# Editing a minibinder against a Eubacteriales acylphosphatase

The binder covers an exposed strand of the target, an acylphosphatase from Eubacteriales, along with the loop leading into that strand and part of a neighbouring helix. The surface mixes charged and hydrophobic side chains, and the strand offers backbone groups for pairing. Nothing here has been tested in the laboratory: all structures and effects on binding are model predictions.

Target sequence: MEVIREHLVFTGRVQGVGFRYRASHLAGHYGVTGWIRNNYDGSVEAEMQGREEILDQIIQSLKQDSYIRIDWVTRDRMEPKPEERRFSVRY

Starting binder, 80 residues: SLPFIYIYVNPEAPNAKALYLRAAEIYLEIARRYGLGDLERAAEELLEAARTSDDLEEQHRLFEEVTRAWKRYDREDRAR

Backbone model:
Amino acid sequence: MEVIREHLVFTGRVQGVGFRYRASHLAGHYGVTGWIRNNYDGSVEAEMQGREEILDQIIQSLKQDSYIRIDWVTRDRMEPKPEERRFSVRY
Amino acid sequence: SLPFIYIYVNPEAPNAKALYLRAAEIYLEIARRYGLGDLERAAEELLEAARTSDDLEEQHRLFEEVTRAWKRYDREDRAR
């Protein structure tokens, strides 16, 4: 029911395959706020804020992409940022 | 209250055995820190399997048991 915020780390074939673009697009569609970036170790790191069911749905959509292979995800609950209004790509 | 962490492992990952080992270590630390007996037993079983065997089907099954044990504790904690 409530809006939550999660810190996420994805590993696998997640860089160079449109992962950040697809995640940003899905976040914008569902009104999820936060950020996403590539880490130098090959992982993708994000903070995502929205209803838990919607965050689950975004992750499932990313798993179903034919070019993305997610091998590992951690999701760690963190304090929400209630004034956040955008989802951005960070470098 | 309980820390909220969720771990997904792809059983088809090239390094799935290493991922199951890492997952077991994380969940075992949580279970011991917070006194979660069912999670501890499941995580110990997964840890032993991931250390001593290449049977990935068994490791996946044990990981699913760990995940179910964690979700049961998390669900109960959130319901309070």
């Amino acid at each position: 029911m409530e809006v939550i915020r999660e810190h996420l780390v994805f590993t696998g074939r997640v860089q160079g395959v449109g992962f950040r673009y697809r995640a940003s697009h899905l976040a914008g569609h569902y009104g999820v706020t936060g950020w996403i970036r590539n880490n130098y170790d090959g992982s993708v790191e994000a903070e995502m804020q929205g209803r838990e069911e919607i965050l689950d749905q975004i992750i499932q959509s990313l798993k179903q992409d034919s070019y993305i292979r997610i091998d590992w995800v951690t999701r760690d609950r963190m304090e929400p940022k209630p004034e956040e209004r955008r989802f951005s790509v960070r470098y | 209250s309980l820390p909220f962490i969720y771990i997904y492992v792809n059983p088809e990952a090239p390094n799935a055995k290493a991922l199951y080992l890492r997952a077991a270590e994380i969940y075992l630390e949580i279970a011991r820190r917070y006194g979660l007996g069912d999670l501890e037993r499941a995580a110990e079983e997964l840890l032993e399997a991931a250390r001593t065997s290449d049977d990935l089907e068994e490791q996946h099954r044990l990981f699913e048991e760990v995940t179910r044990a964690w979700k049961r504790y998390d669900r109960e904690d959130r319901a309070r």

On the target, the strand runs from D71 to R77, the loop holds R69 and I70, and the helical part contributes E52, D56 and K63. The binder lays its first strand alongside the target's, while its first helix covers target W72. Edits always refer to binder residues. Each variant is built on the incumbent, the leading design at that point, and ranked against it.

## Y8F

Y8F ranks about level with the incumbent. Binder Y8 sits in the first strand, hydrogen-bonding through its backbone to target V73 and resting against K63, I70 and V73. Phenylalanine keeps all of this and also touches target W72. The two side chains differ only by a hydroxyl, which therefore seems dispensable. Tyrosine stays.

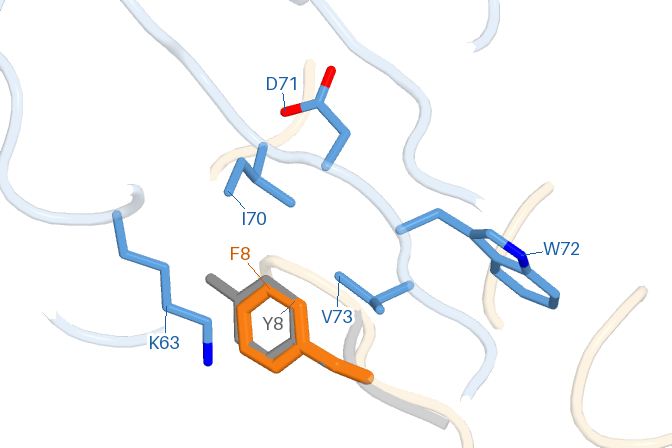
Y8F beside target K63, I70, D71, W72 and V73, with the old side chain in gray, the new one in orange and target residues in blue. Only one of the repeated predictions is pictured each time, with dashes for its possible hydrogen bonds; the text follows the consensus of the predictions, so the two can differ.

## Y6Q/L19V

With Y6Q/L19V, the design ranks far lower. In the binder's strand, Q6 keeps the backbone hydrogen bond to target R75 but loses the tyrosine's packing against that residue. In the first helix, L19 touches target D71 and W72, whereas the shorter valine reaches only W72. Both edits thin the interface, so either could be responsible, and neither is kept.

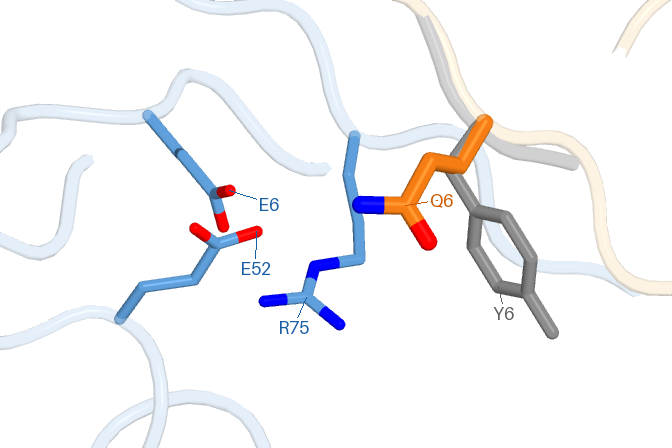
Y6Q with target E6, E52 and R75.

## A13E/A23L

The A13E/A23L variant also ranks far below the incumbent. Binder A13 lies in the loop after the strand, against target D71, and A23 faces target W72 from the first helix. The model cannot place this variant on the target with confidence, so there are no new contacts to read. A glutamate near an aspartate could be repelled, and a leucine could crowd the tryptophan, but the pair cannot separate these possibilities.

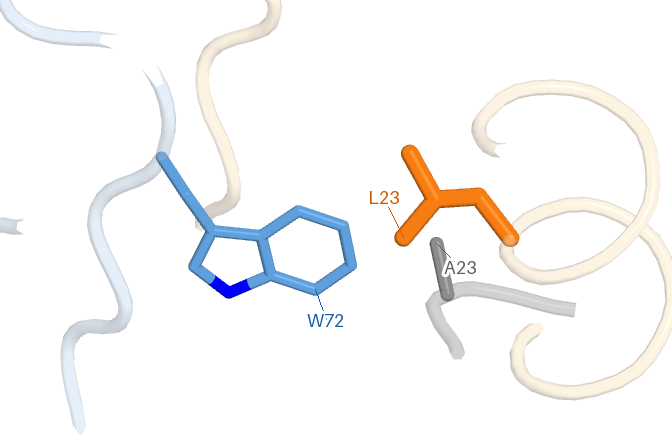
The A23L edit of this pair, with target W72.

## A23L

On its own, A23L ranks far lower. Leucine still touches target W72, as alanine does, so no lost contact explains the drop. A reasonable inference is that the binder's helix sits too close to the tryptophan to accommodate a larger side chain. This edit is enough to do serious harm, which leaves the effect of A13E unknown. Alanine is retained.

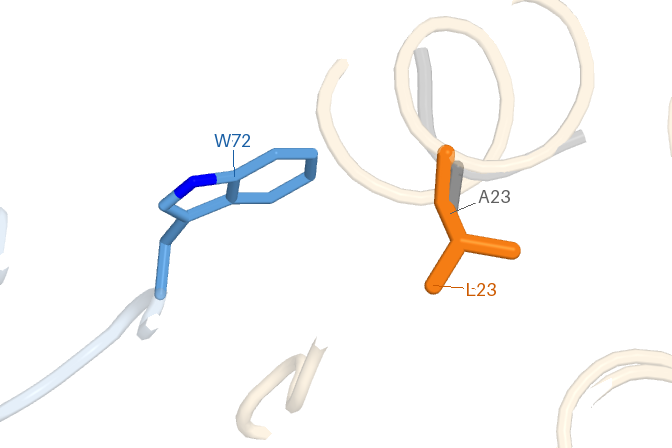
A23L alone, next to target W72.

## N10D

N10D lowers the ranking. Binder N10, just past the strand, hydrogen-bonds to target D71 and to the backbone of I70. Aspartate preserves the backbone pairing and packing with D71 but loses those other bonds. Although similar in shape, it lacks the amide's hydrogen-bond donor and brings a negative charge close to D71. Both changes probably count against it, and asparagine stays.

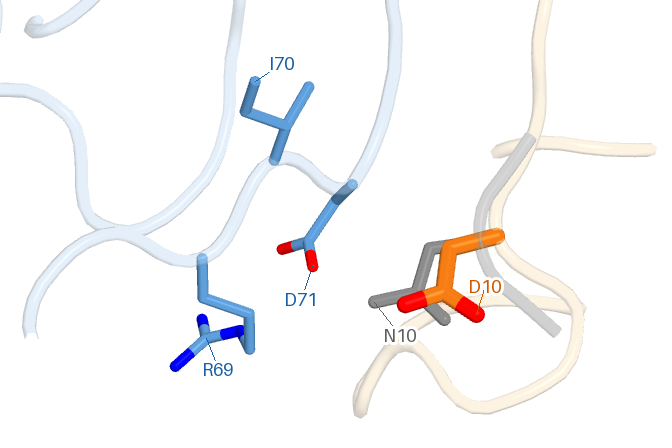
N10D with target R69, I70 and D71.

## R78N

R78N leaves the ranking essentially unchanged. In the binder's third helix, R78 forms a salt bridge with target E52 but also lies near the like-charged target R77. Asparagine makes no lasting contact with the target, while binder I5 picks up a contact with target D76. The lost attraction and relieved repulsion may cancel, or both may be minor. The edit is not carried forward.

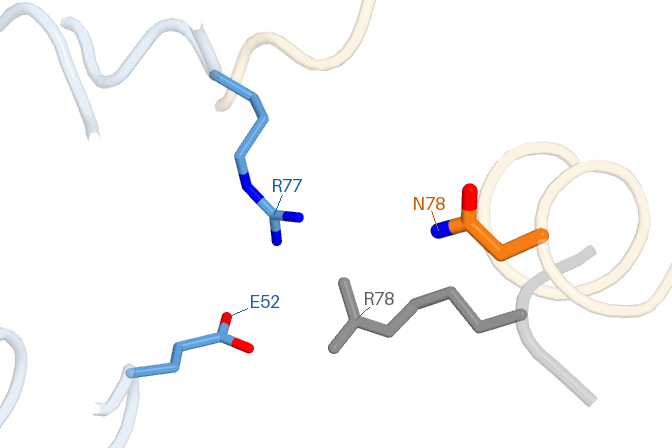
R78N with target E52 and R77.

## Y6R

Y6R ranks higher and becomes the incumbent. Like tyrosine, arginine pairs with the backbone of target R75 and lies against that residue. It also forms salt bridges with target E6, E52 and D56. Its long side chain appears to preserve the packing while delivering positive charge to an acidic patch, which evidently outweighs having target R75 nearby. The glutamine tried earlier supplies neither that packing nor that charge.

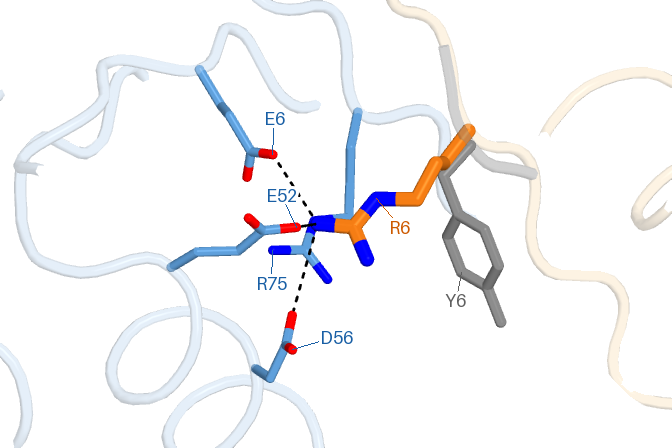
Y6R with target E6, E52, D56 and R75.

## I7Q/R22Y

Together, I7Q/R22Y send the design far down the ranking. Binder I7 in the strand and R22 in the first helix both touch target W72, as do their replacements. Elsewhere, binder N10 loses a hydrogen bond to target D71. Glutamine makes the tryptophan's surroundings more polar, and tyrosine replaces a flexible chain with a rigid ring. Either might disturb the fit, and both are discarded.

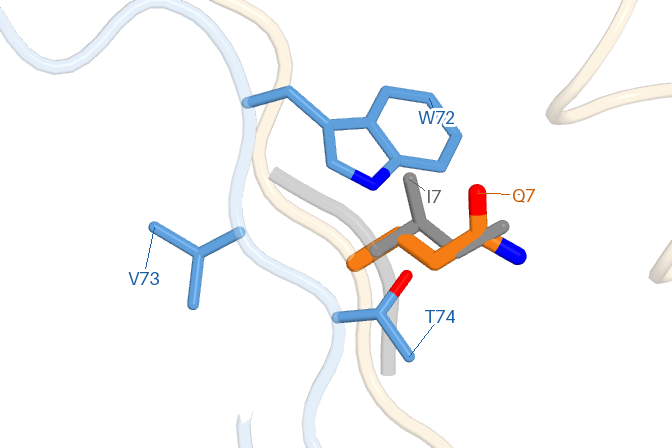
I7Q with target W72, V73 and T74.

## I5V

I5V makes no real difference to the rank. Binder I5, in the strand, rests against target T74. The smaller valine gives up that contact and only grazes target R75 and D76, which suggests that the T74 contact contributes little. The incumbent keeps isoleucine.

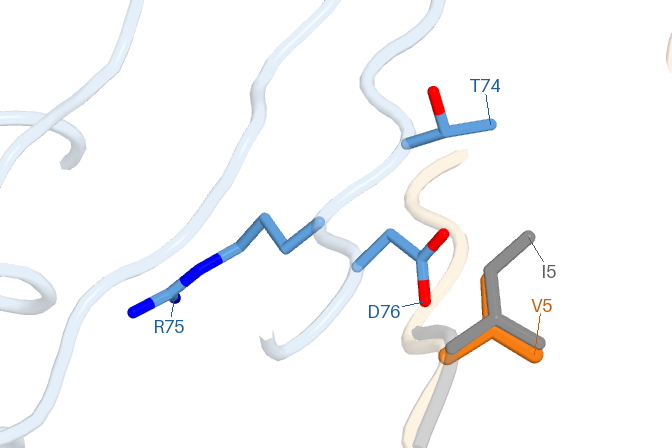
I5V with target T74, R75 and D76.

## I5L

I5L ranks alongside the incumbent. Leucine, the same size as isoleucine but branched farther from the backbone, maintains contact with target T74 and extends to D76. The extra reach brings no apparent benefit, and the edit is set aside.

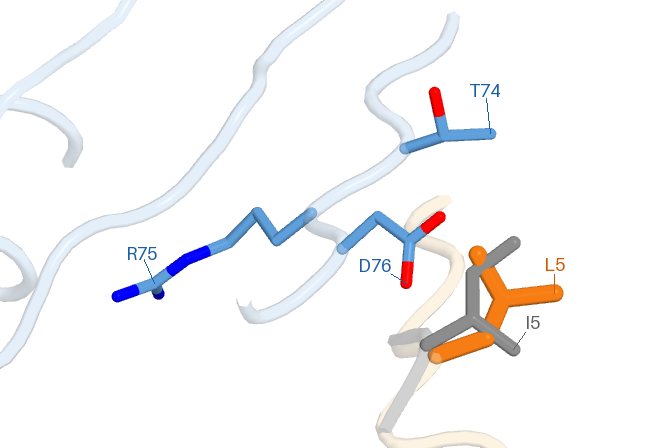
I5L with target T74, R75 and D76.

## I5R

With I5R, the ranking again holds steady. Arginine leaves target T74 to lie against D76 and form a salt bridge with it. An exposed ion pair competes with water, which may be why this one yields no gain. Position 5 thus accepts quite different side chains, and it remains isoleucine.

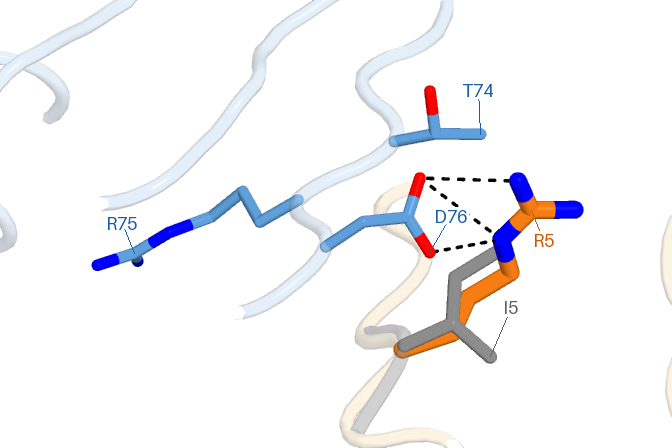
I5R with target T74, R75 and D76.

## F4I/R22K

The F4I/R22K variant ranks above the incumbent and replaces it. In the loop before the binder's strand, I4 keeps phenylalanine's backbone hydrogen bond and packing with target R77. In the helix, K22 lies against target W72 as arginine did; both offer a hydrocarbon stem and a positive tip, which suit an aromatic ring. The unchanged contacts do not explain the gain, and neither edit can be credited separately. Both go forward.

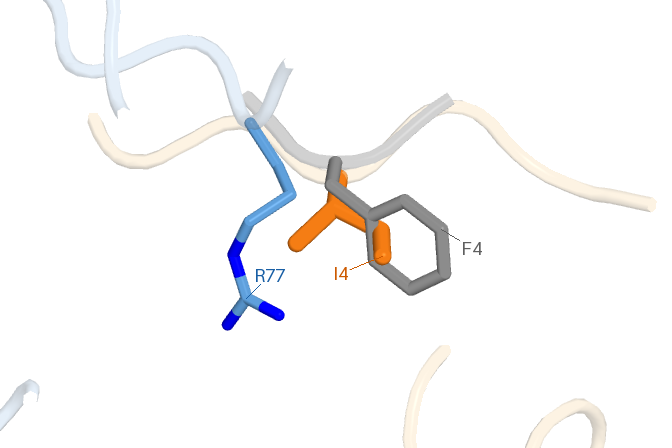
F4I beside target R77.

## R75E

R75E ranks about the same. This is the binder's own R75, in its third helix, and neither arginine nor glutamate there makes a persistent contact with the target. That separation probably explains why even a charge reversal is tolerated. Arginine is kept.

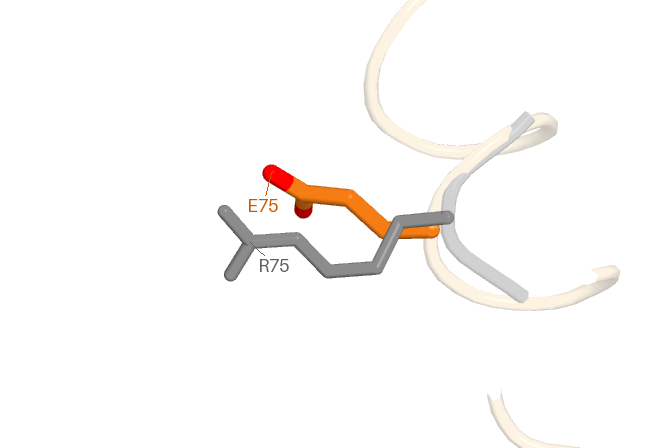
Binder R75E, with no target residue near enough to draw.

## N10Q/L19I

N10Q/L19I falls far below the incumbent. Beforehand, binder N10 hydrogen-bonds to target D71, and L19 touches D71 and W72; afterwards, the model finds no reliable binding arrangement. Glutamine's extra carbon could misplace the amide, while isoleucine branches closer to the helix backbone than leucine does. These explanations remain conjecture, and the pair is dropped.

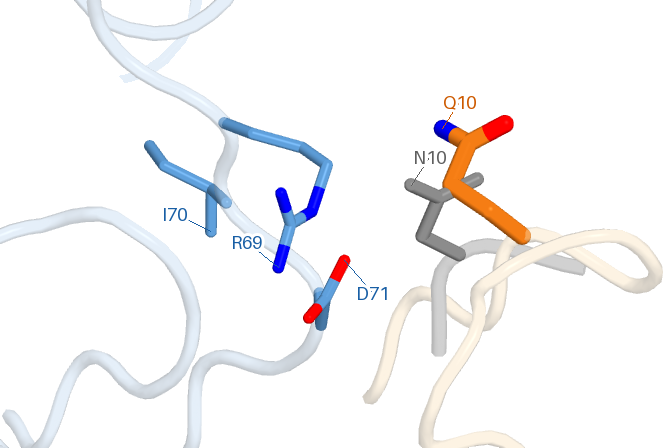
N10Q with target R69, I70 and D71.

## D74V

D74V lifts the ranking, giving a new incumbent. Binder position 74 is in the third helix, where neither aspartate nor valine is in steady contact with the target, so contacts offer no explanation. Replacing a negative charge with a small hydrophobic group might affect the binder's own fold or its overall electrostatics.

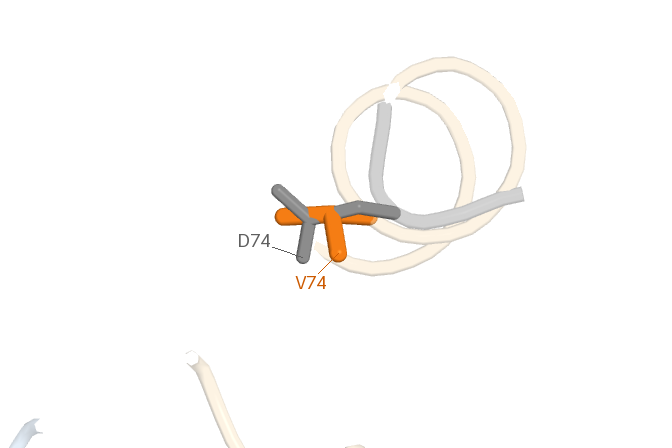
Binder D74V, with no target residue near enough to draw.

## L19I/K22E

For L19I/K22E, the rank is far lower. Binder I19 still touches target D71 and W72, and E22 still touches W72. Elsewhere, binder Y8 loses a contact with target D71 that it has in the incumbent, while binder R6 regains a salt bridge to target E6 that had lapsed. Glutamate may suit the tryptophan and nearby D71 less well than lysine, or isoleucine may fit poorly. Every variant that replaces L19 ranks far lower, but each carries a second edit, so the cause is unresolved. L19 and K22 stay.

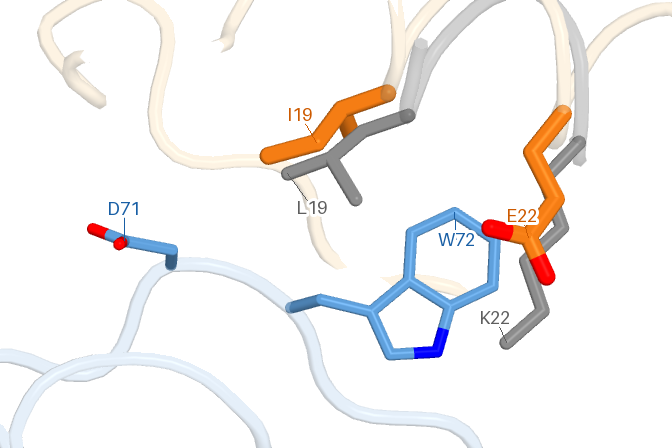
L19I/K22E with target D71 and W72.

## Y8V

Y8V ranks lower than the incumbent. Here binder Y8 spreads across target K63, I70, D71, W72 and V73. Valine retains only the packing and backbone bond with V73. Binder R6 gains a salt bridge to target E6, and N10 a hydrogen bond to the backbone of target I70, without making up the difference. Since phenylalanine is tolerated, the broad aromatic ring is probably what matters. Tyrosine remains.

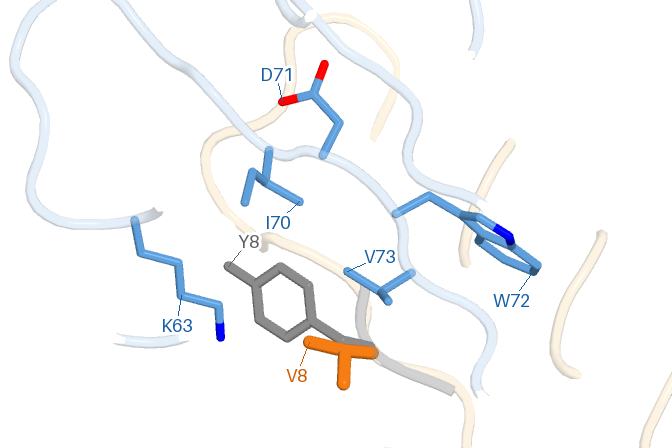
Y8V with target K63, I70, D71, W72 and V73.

## I4V/I5V

I4V/I5V neither raises nor lowers the rank appreciably. Binder V4 preserves the backbone bond and packing with target R77. V5 rests against target D76, where the incumbent's I5 only brushes target R75 and D76. Slightly smaller side chains seem adequate at this end of the strand, and the incumbent stands.

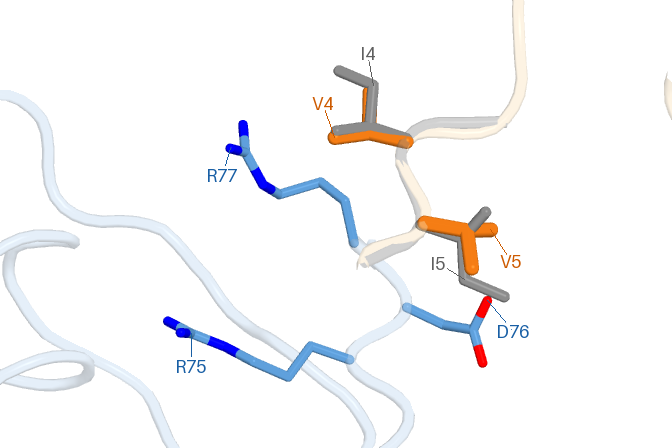
I4V/I5V with target R75, D76 and R77.

## The final design

The best design overall carries F4I/Y6R/R22K/D74V. It ranks far higher than the starting binder, and its interface is predicted with confidence. In this model, binder R6 forms salt bridges with target E52 and D56, while binder R78 no longer pairs with E52.

Final sequence: SLPIIRIYVNPEAPNAKALYLKAAEIYLEIARRYGLGDLERAAEELLEAARTSDDLEEQHRLFEEVTRAWKRYVREDRAR

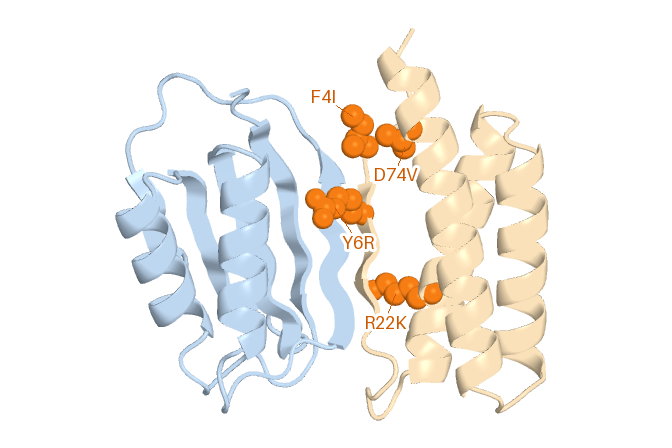
The final complex, with the target in pale blue, the binder in pale orange and side chains that differ from the start as orange spheres.

## What this target wants from a binder

The predictions favor a binder that runs along the target's strand, with binder positions 4, 6, 8 and 10 making backbone hydrogen bonds to target R77, R75, V73 and D71, respectively. They favor arginine at 6 for the acidic patch around target E52 and D56, an aromatic ring at 8, and asparagine at 10 as a donor to target D71.

Target W72 is enclosed by binder I7, V9, L19, K22, A23 and I26. The modelled preference is for a close, mostly hydrophobic fit, with a small residue at 23. Keeping isoleucine at 7, leucine at 19 and a positive side chain at 22 is prudent, though the evidence comes only from paired edits. Isoleucine at 4 with lysine at 22 is favored as a pair, and valine at 74 is favored for reasons the contacts do not reveal. Binder positions 5, 75 and 78 tolerate the replacements tried.

The predictions argue against added bulk at binder position 23, a negative charge at 10, and shrinking the ring at 8 to a small aliphatic side chain.